The target is a DRBM domain-containing protein from Sistotremastrum.

Target sequence: MDRLKTAIKEYTFSTSRNYLDQVNELAQQKQIDLTWGESRNGPNHDVVWQAWPIVAGKAYPDYNRAGKNIQEAKRNSAQEMISIQGTETK

Starting nanobody, numbered sequentially along the chain: QVQLQESGGGLVQAGGSLTLSCAVSGLTSSIKAMGWFRQAPGKEREFVAAISSSGDSTYYTDSVKGRFTISRDNAKNTVFLQMNSLKPEDTAVYYCAALNYDYEWFRTRTGAYIYWGQGTQVTVSS

The two are predicted to dock like this:
């Protein structure tokens, strides 16, 4: 996670592109093993998707975020990983 | 890791009061909201109340408004549910839950909460 946090701090994210795609690309460029945990939670009529980063085989549930679908959950998780910098400048 | 432990459940007569407590330990800085849910026999787990990590925002299901109050003690990492004017239909196992992401749509949904306590039984006799 530390290598990925450093890479995120140094990277200029484009607002015209999906943050999830940019985080995945950045991890690939830095040769950091990034995958995503996924789960489908709740009753069938009210499903919530959960997603979290898995970095070098270790899950980081502090970045677990929910979504109405799995892609939204992953985007929200990736955005939290980025917003550490934004939170500091609030 | 976040760990939640409920206490304060028990048997009470209709019209009575109980206070439930939820002790929170571990990486508490990751928690953005806390909620109480309940599950009666043969029913789905349902939303009762939620509070933001700041304590500024509270939310209640309609059936408990005016009777239940959620609060928190930030110094002790403890969340409370004050239950007044209890009715037999309030009988359930009550669960404390934590959400690491505070957004209105997710607050009332069991699937959005990732940390859960073991539950505490509340029984309201008529």
């Amino acid at each position: 996670m530390d290598r990925l946090k450093t890479a995120i701090k140094e990277y200029t994210f484009s607002t015209s592109r999906n943050y999830l795609d940019q985080v995945n690309e950045l991890a690939q460029q830095k040769q950091i093993d990034l995958t995503w945990g996924e789960s489908r939670n709740g009753p069938n009529h009210d499903v919530v998707w959960q997603a979290w980063p898995i970095v070098a085989g270790k899950a980081y549930p502090d970045y677990n975020r929910a979504g109405k679908n799995i892609q939204e959950a992953k985007r929200n998780s990736a955005q939290e990983m980025i917003s550490i910098q934004g939170t500091e400048t609030k | 890791q976040v760990q939640l432990q409920e206490s304060g459940g028990g048997l009470v007569q209709a019209g009575g009061s109980l206070t439930l407590s939820c002790a929170v330990s571990g990486l508490t800085s990751s928690i953005k909201a806390m909620g109480w849910f309940r599950q009666a026999p043969g029913k789905e787990r349902e939303f009762v109340a939620a509070i933001s990590s700041s304590g500024d925002s509270t939310y209640y299901t309609d059936s408990v408004k005016g009777r239940f109050t959620i609060s928190r003690d930030n110094a002790k990492n403890t969340v409370f549910l004050q239950m007044n004017s209890l009715k037999p239909e309030d009988t359930a196992v009550y669960y404390c839950a934590a959400l690491n992401y505070d957004y209105e749509w997710f607050r009332t949904r069991t699937g959005a909460y990732i940390y859960w306590g073991q539950g505490t039984q509340v029984t309201v006799s008529s």

All structures and binding effects here were computed, not measured, and may be mistaken.

The first step, T110S/G111M in the nanobody's CDR3, was predicted to impair binding. Neither the start nor this variant had a reliable placement on the target, so contacts could not explain the result.

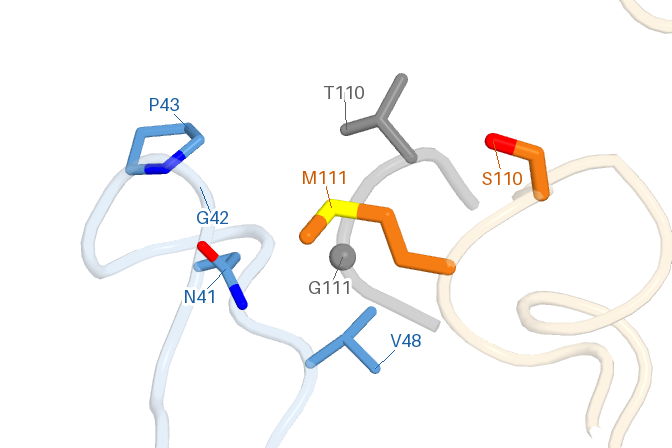
T110S/G111M with target Asn41, Gly42, Pro43 and Val48; old side chains are gray, new ones orange and target residues blue. Dashes in these pictures mark polar contacts in a single prediction; the text goes by what most predictions agree on, which may be fewer bonds.

N100E/I114L also came out behind the start in the prediction. It added a negative charge to CDR3 and moved a hydrophobic branch, but the binding mode stayed unresolved.

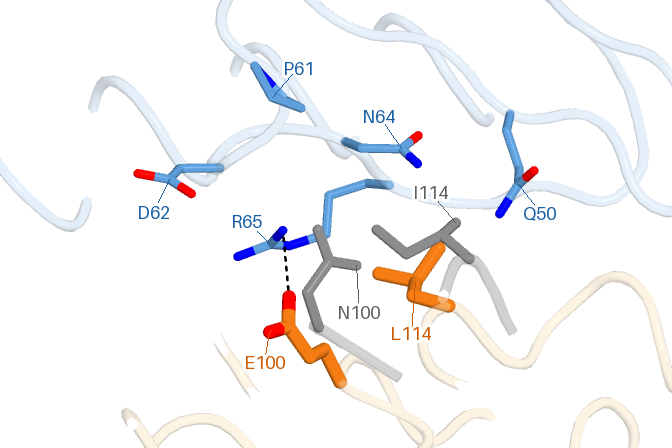
N100E/I114L with target Gln50, Asp62 and Asn64.

For R109Y/I114E, the predicted effect was negative. CDR3 lost a positive charge and gained an acid, again without settling on a site.

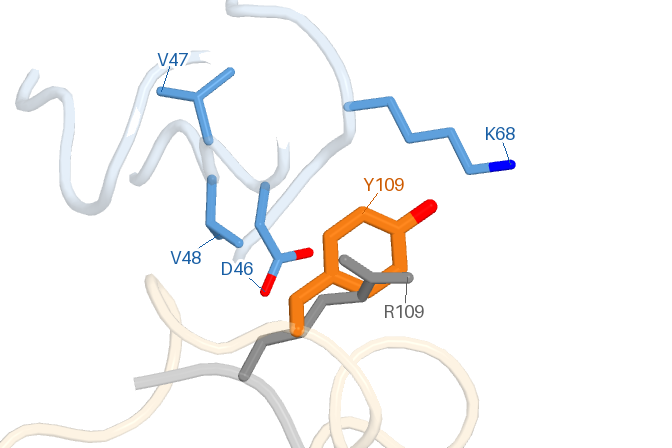
R109Y with target Asp46, Val47, Val48 and Lys68.

Y101F/G111N was predicted to impair binding. It removed a hydroxyl and replaced a flexible glycine, with no dependable contacts to interpret.

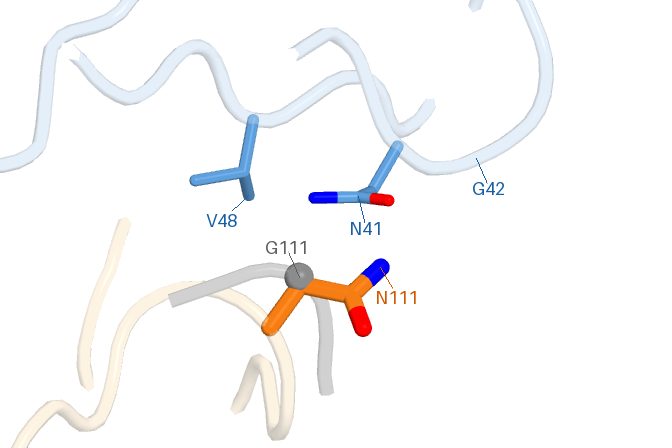
G111N with target Asn41, Gly42 and Val48.

Y101F/G111V likewise fell behind in the prediction and remained unplaced. Every replacement of Gly111 had now accompanied a loss, though always beside another substitution.

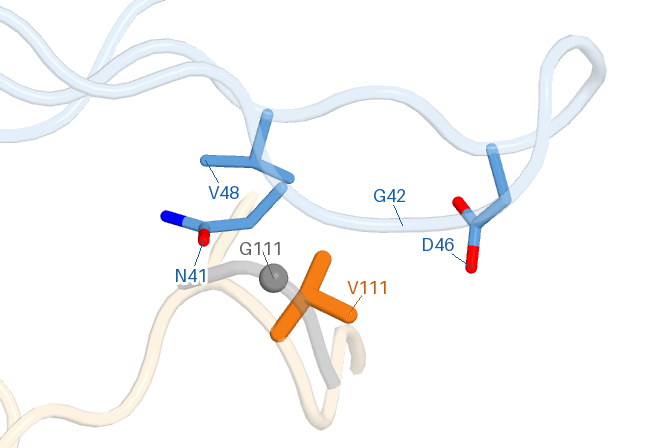
G111V with target Asn41, Gly42, Asp46 and Val48.

The predicted effect of W105M/F106R/Y113F was negative. CDR3 gave up two aromatic side chains and a hydroxyl, and its position stayed uncertain.

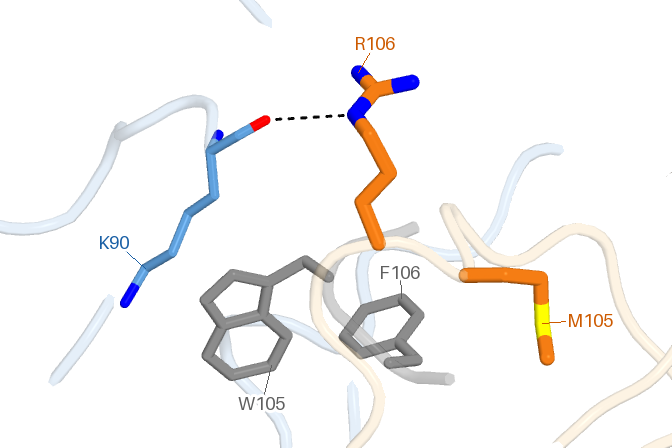
W105M/F106R with target Lys90, the old binder overlaid on the new pose.

W105E/I114L was predicted to improve binding and became the best design so far. The nanobody now had a credible pose, with its Leu114 resting against target Asn64. The new Glu105 lay near target Glu72, a pairing of like charges that does not explain the gain. Leu114 had also appeared in a losing variant, so neither substitution could take the credit alone.

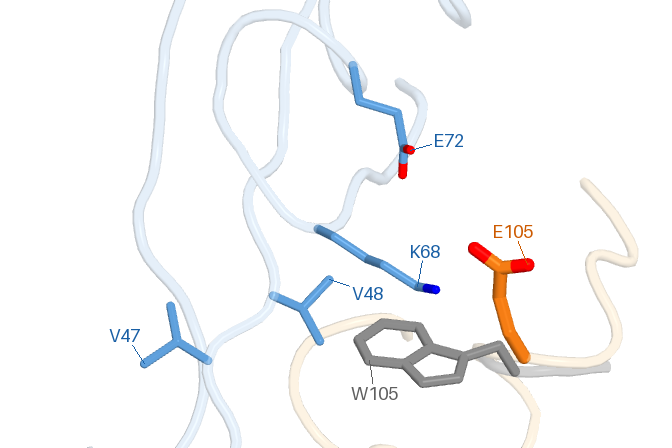
W105E with target Val48, Lys68 and Glu72.

Built on that design, L27I/N100A/Y103F came out far behind in the prediction, and the pose became unreliable. Leu27 in CDR1 had only grazed target Asp62, and the binder's Tyr103 had lightly touched target Arg65 and Asn76. The binder's Asn100, however, had hydrogen-bonded to the backbone of target Asp62. Alanine's side chain cannot do that, which may account for part of the loss.

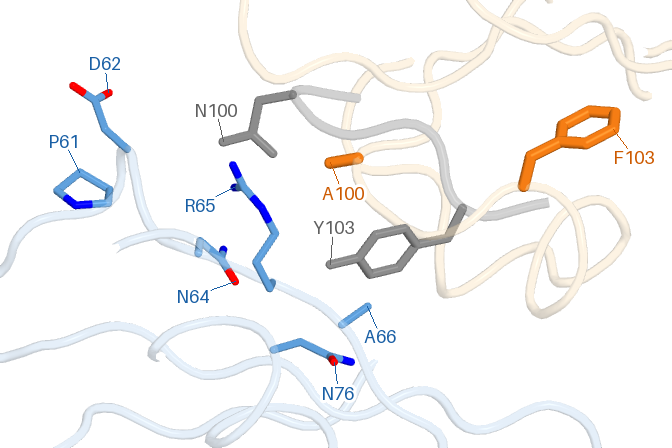
N100A/Y103F with target Asp62, Arg65 and Asn76.

Y101W/F106I/L114F was predicted to impair binding. The binder's Tyr101 had lain against target Arg65 and Ala66, its Phe106 against target Val48, Ala66 and Gly67, and its Leu114 against target Asn64. All three replacements were hydrophobic, yet no clear pose survived, suggesting that shape mattered too.

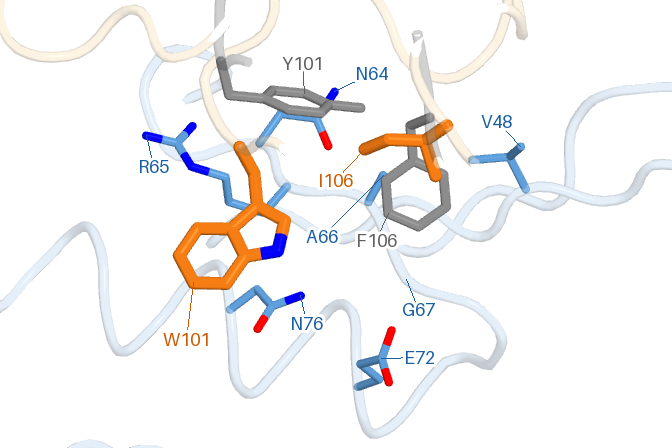
Y101W/F106I with target Val48, Arg65, Ala66 and Gly67.

With E105Q/F106Q, the predicted effect was negative and the placement uncertain. Neutralizing the binder's Glu105 should have eased repulsion from target Glu72. Any such benefit was perhaps outweighed by putting a polar amide where Phe106 had covered the target's nonpolar Val48 and Ala66.

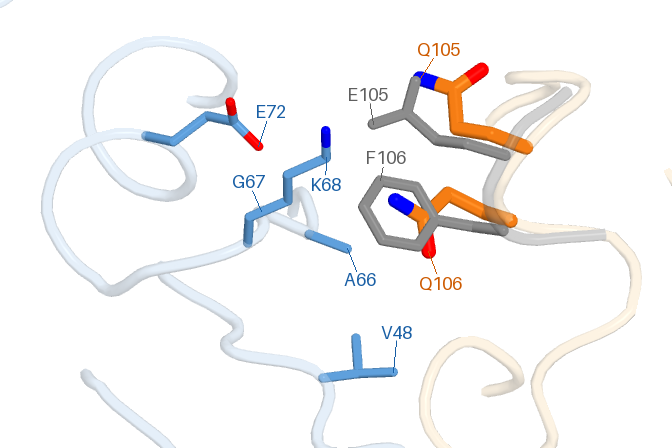
E105Q/F106Q with target Val48, Ala66 and Glu72.

F106M/R109K left predicted binding about unchanged and was not carried forward. The binder's Met106 covered target Val48, Ala66 and Gly67 as phenylalanine had. Its Lys109 kept arginine's salt bridge to target Asp46 and its packing on Asp46 and Val48, losing only a hydrogen bond to the backbone of target Val47. Similar chemistry apparently did much the same job.

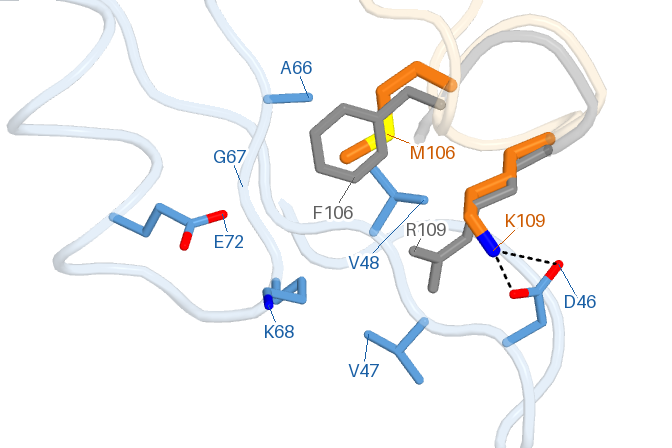
F106M/R109K with target Asp46, Val47, Val48 and Ala66.

Y103L/R109N/A112F was predicted to impair binding severely, leaving no trustworthy pose. It removed the charge that had paired with target Asp46 and the ring at binder position 103. It also put a bulky ring in place of Ala112, which had just brushed target Val48 and Gln50, so crowding was one possible cause.

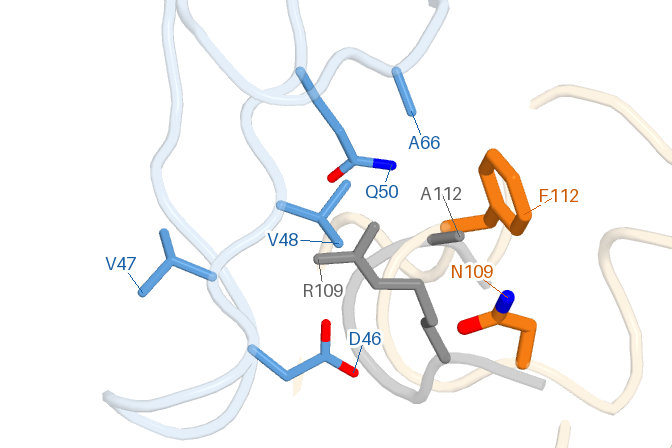
R109N/A112F with target Asp46, Val48 and Gln50.

Y101F/E105G/R109N also fell far behind in the prediction and lost the defined pose. The binder kept a ring at 101, which had lain on target Arg65 and Ala66, but gave up both Glu105 and the salt bridge from Arg109. Their separate effects could not be told apart.

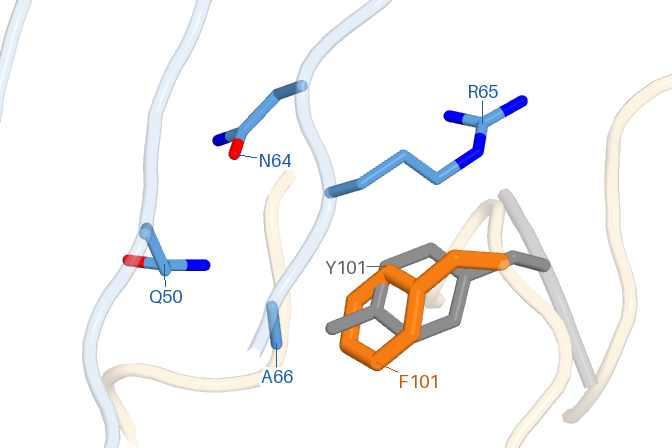
Y101F with target Asn64, Arg65 and Ala66.

For G111N/L114I, the predicted effect was strongly negative, and the pose was no longer dependable. The backbone of the binder's Gly111 had hydrogen-bonded to target Asn41 and Gln50, and a side chain there may obstruct so close an approach. Restoring Ile114 also removed the leucine that had rested on target Asn64.

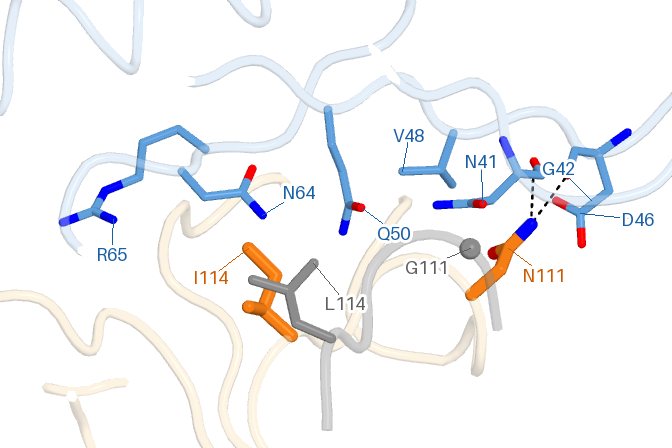
G111N/L114I with target Asn41, Gln50 and Asn64.

L27F/Y103I/F106V was predicted to impair binding, with no reliable placement. The binder's Leu27 and Tyr103 had made only glancing contacts, whereas Phe106 had spanned target Val48, Ala66 and Gly67. Short, branched valine probably could not cover that patch as phenylalanine or methionine had.

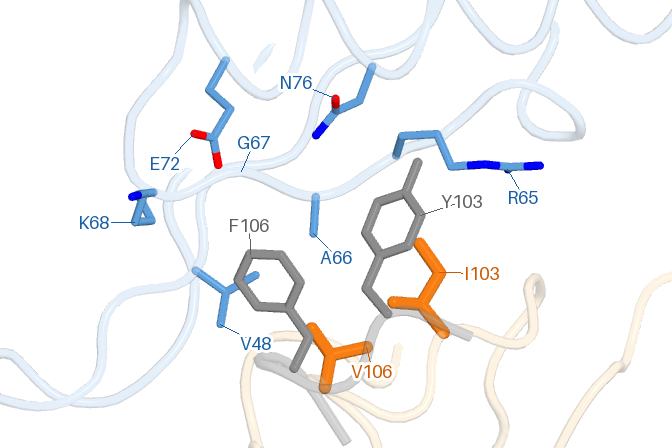
Y103I/F106V with target Val48, Arg65, Ala66 and Gly67.

Y101A/R109S came out ahead in the prediction and became the best design so far. The binder's Ala101 only skimmed target Ala66, and its Ser109 replaced arginine's salt bridge and other contacts with a hydrogen bond to target Asp46. Elsewhere, the binder's Phe106 gained packing on target Lys68, and its Ala112 on target Val48. The smaller side chains may have let CDR3 settle closer. The salt bridge was evidently dispensable here, so lost charge alone may not explain the earlier Asn109 results.

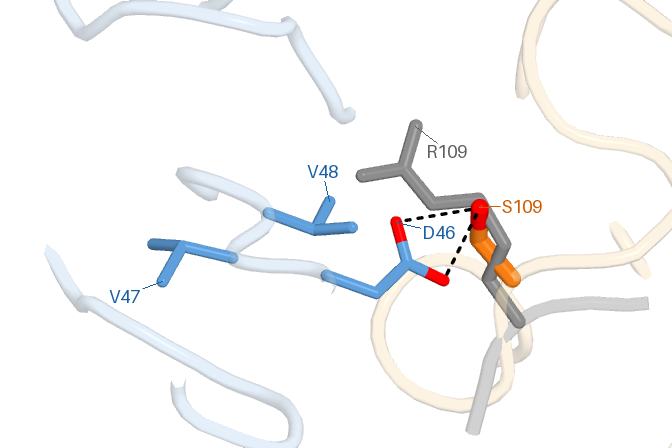
R109S with target Asp46, Val47 and Val48.

Applied to this design, A112F/L114R was predicted to impair binding greatly, and the pose became uncertain. The binder's Ala112 had fitted against target Val48, and its Leu114 against target Gln50 and Asn64. A large ring and a long, charged side chain may have been too much for those close contacts.

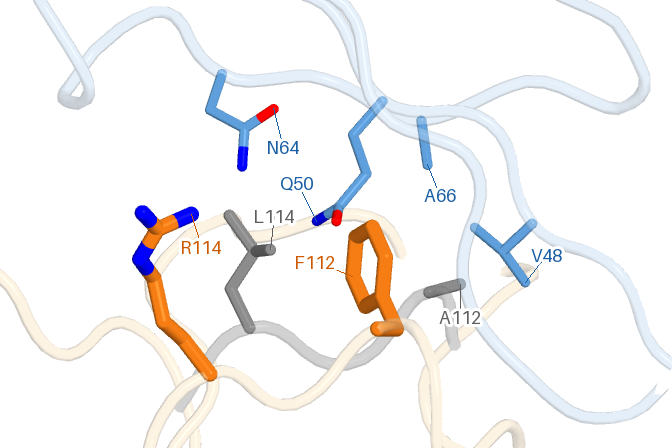
A112F/L114R with target Val48, Gln50 and Asn64.

The predicted effect of K32L/S54N/T110E was strongly positive, making it the best design so far. In CDR1, Lys32 had grazed target Glu80, while neither Leu32 nor either residue at CDR2 position 54 made a lasting contact. The binder's Glu110 packed against target Pro43, where threonine had only brushed Gly42, Pro43 and Asp46.

The pose also shifted. The binder's Ala101 now leaned on target Arg65, and its Tyr103 packed on target Ala66 and hydrogen-bonded to that residue's backbone, while its Ala112 lost the packing on target Val48. This rearrangement may underlie the gain, but no single substitution was isolated as its cause.

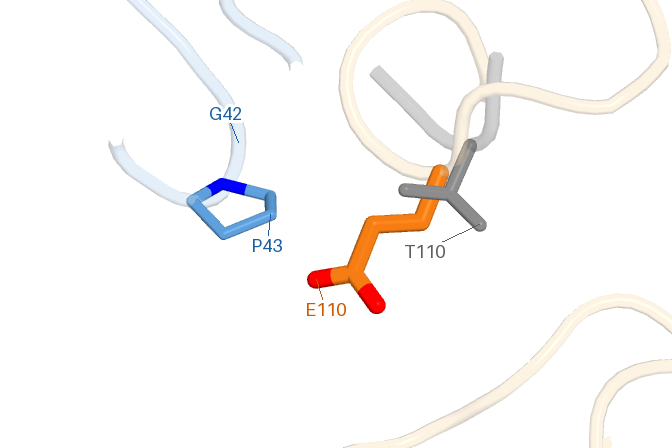
T110E with target Gly42 and Pro43.

L32K/A101Y, which restored two starting residues, came out far behind in the prediction, without a clear pose. The binder's Leu32 had made no stable contact, while its Ala101 had sat against target Arg65. Tyrosine may no longer have fitted in the shifted arrangement, though the returning lysine could also have contributed.

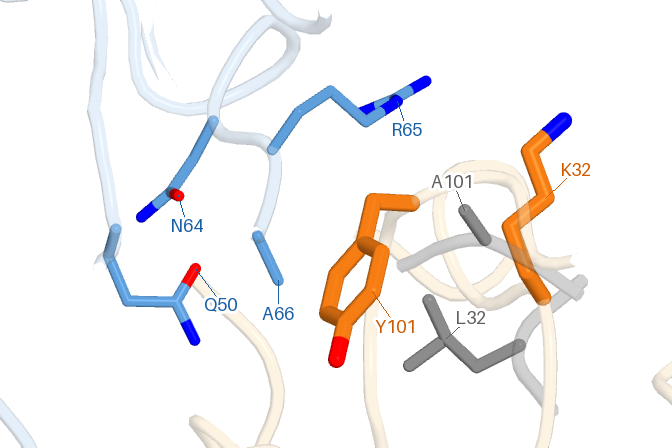
L32K/A101Y with target Asn64, Arg65 and Ala66, the variant overlaid on the earlier design's pose.

The best design overall carried K32L/S54N/Y101A/W105E/R109S/T110E/I114L. It came out far ahead of the start in the prediction, with moderate confidence in its interface.

Final sequence: QVQLQESGGGLVQAGGSLTLSCAVSGLTSSILAMGWFRQAPGKEREFVAAISSNGDSTYYTDSVKGRFTISRDNAKNTVFLQMNSLKPEDTAVYYCAALNADYEEFRTSEGAYLYWGQGTQVTVSS

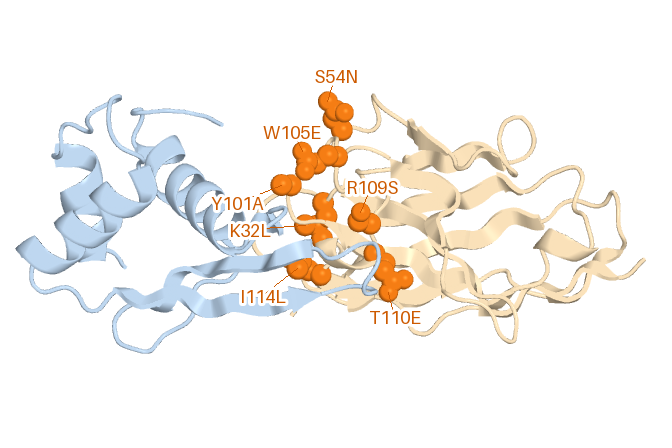
The whole final complex, with the target pale blue, the binder pale orange and side chains that differ from the start as orange spheres.

Against this target, the predictions favor a CDR3 lying across the strands that hold target Asn41, Val48, Gln50 and Arg65 to Gly67. They favor phenylalanine at binder position 106 to cover target Val48, Ala66, Gly67 and Lys68; methionine appeared tolerable in an earlier design. Small residues suited three binder positions: Ala101 against target Arg65, Gly111 with its backbone bonded to target Asn41 and Gln50, and Ala112 with its backbone bonded to target Gln50. The binder's Leu114 supplied packing on target Asn64.

Polar groups completed the modelled interface. The binder's Asn100 and Tyr103 hydrogen-bonded to the backbone of target Asn64 and Ala66, respectively, its Ser109 to target Asp46, and its framework Glu44 to target His45. The binder's Glu110 rested on target Pro43, and its Glu105 formed a salt bridge with target Lys68 despite the nearby target Glu72.

The predictions disfavor, in the binder, any side chain at 111, bulky rings at 101 or 112, polar or beta-branched residues at 106, and replacing Asn100, Tyr103, Glu105 or Leu114. Since every step combined substitutions, these preferences remain inferences about each position.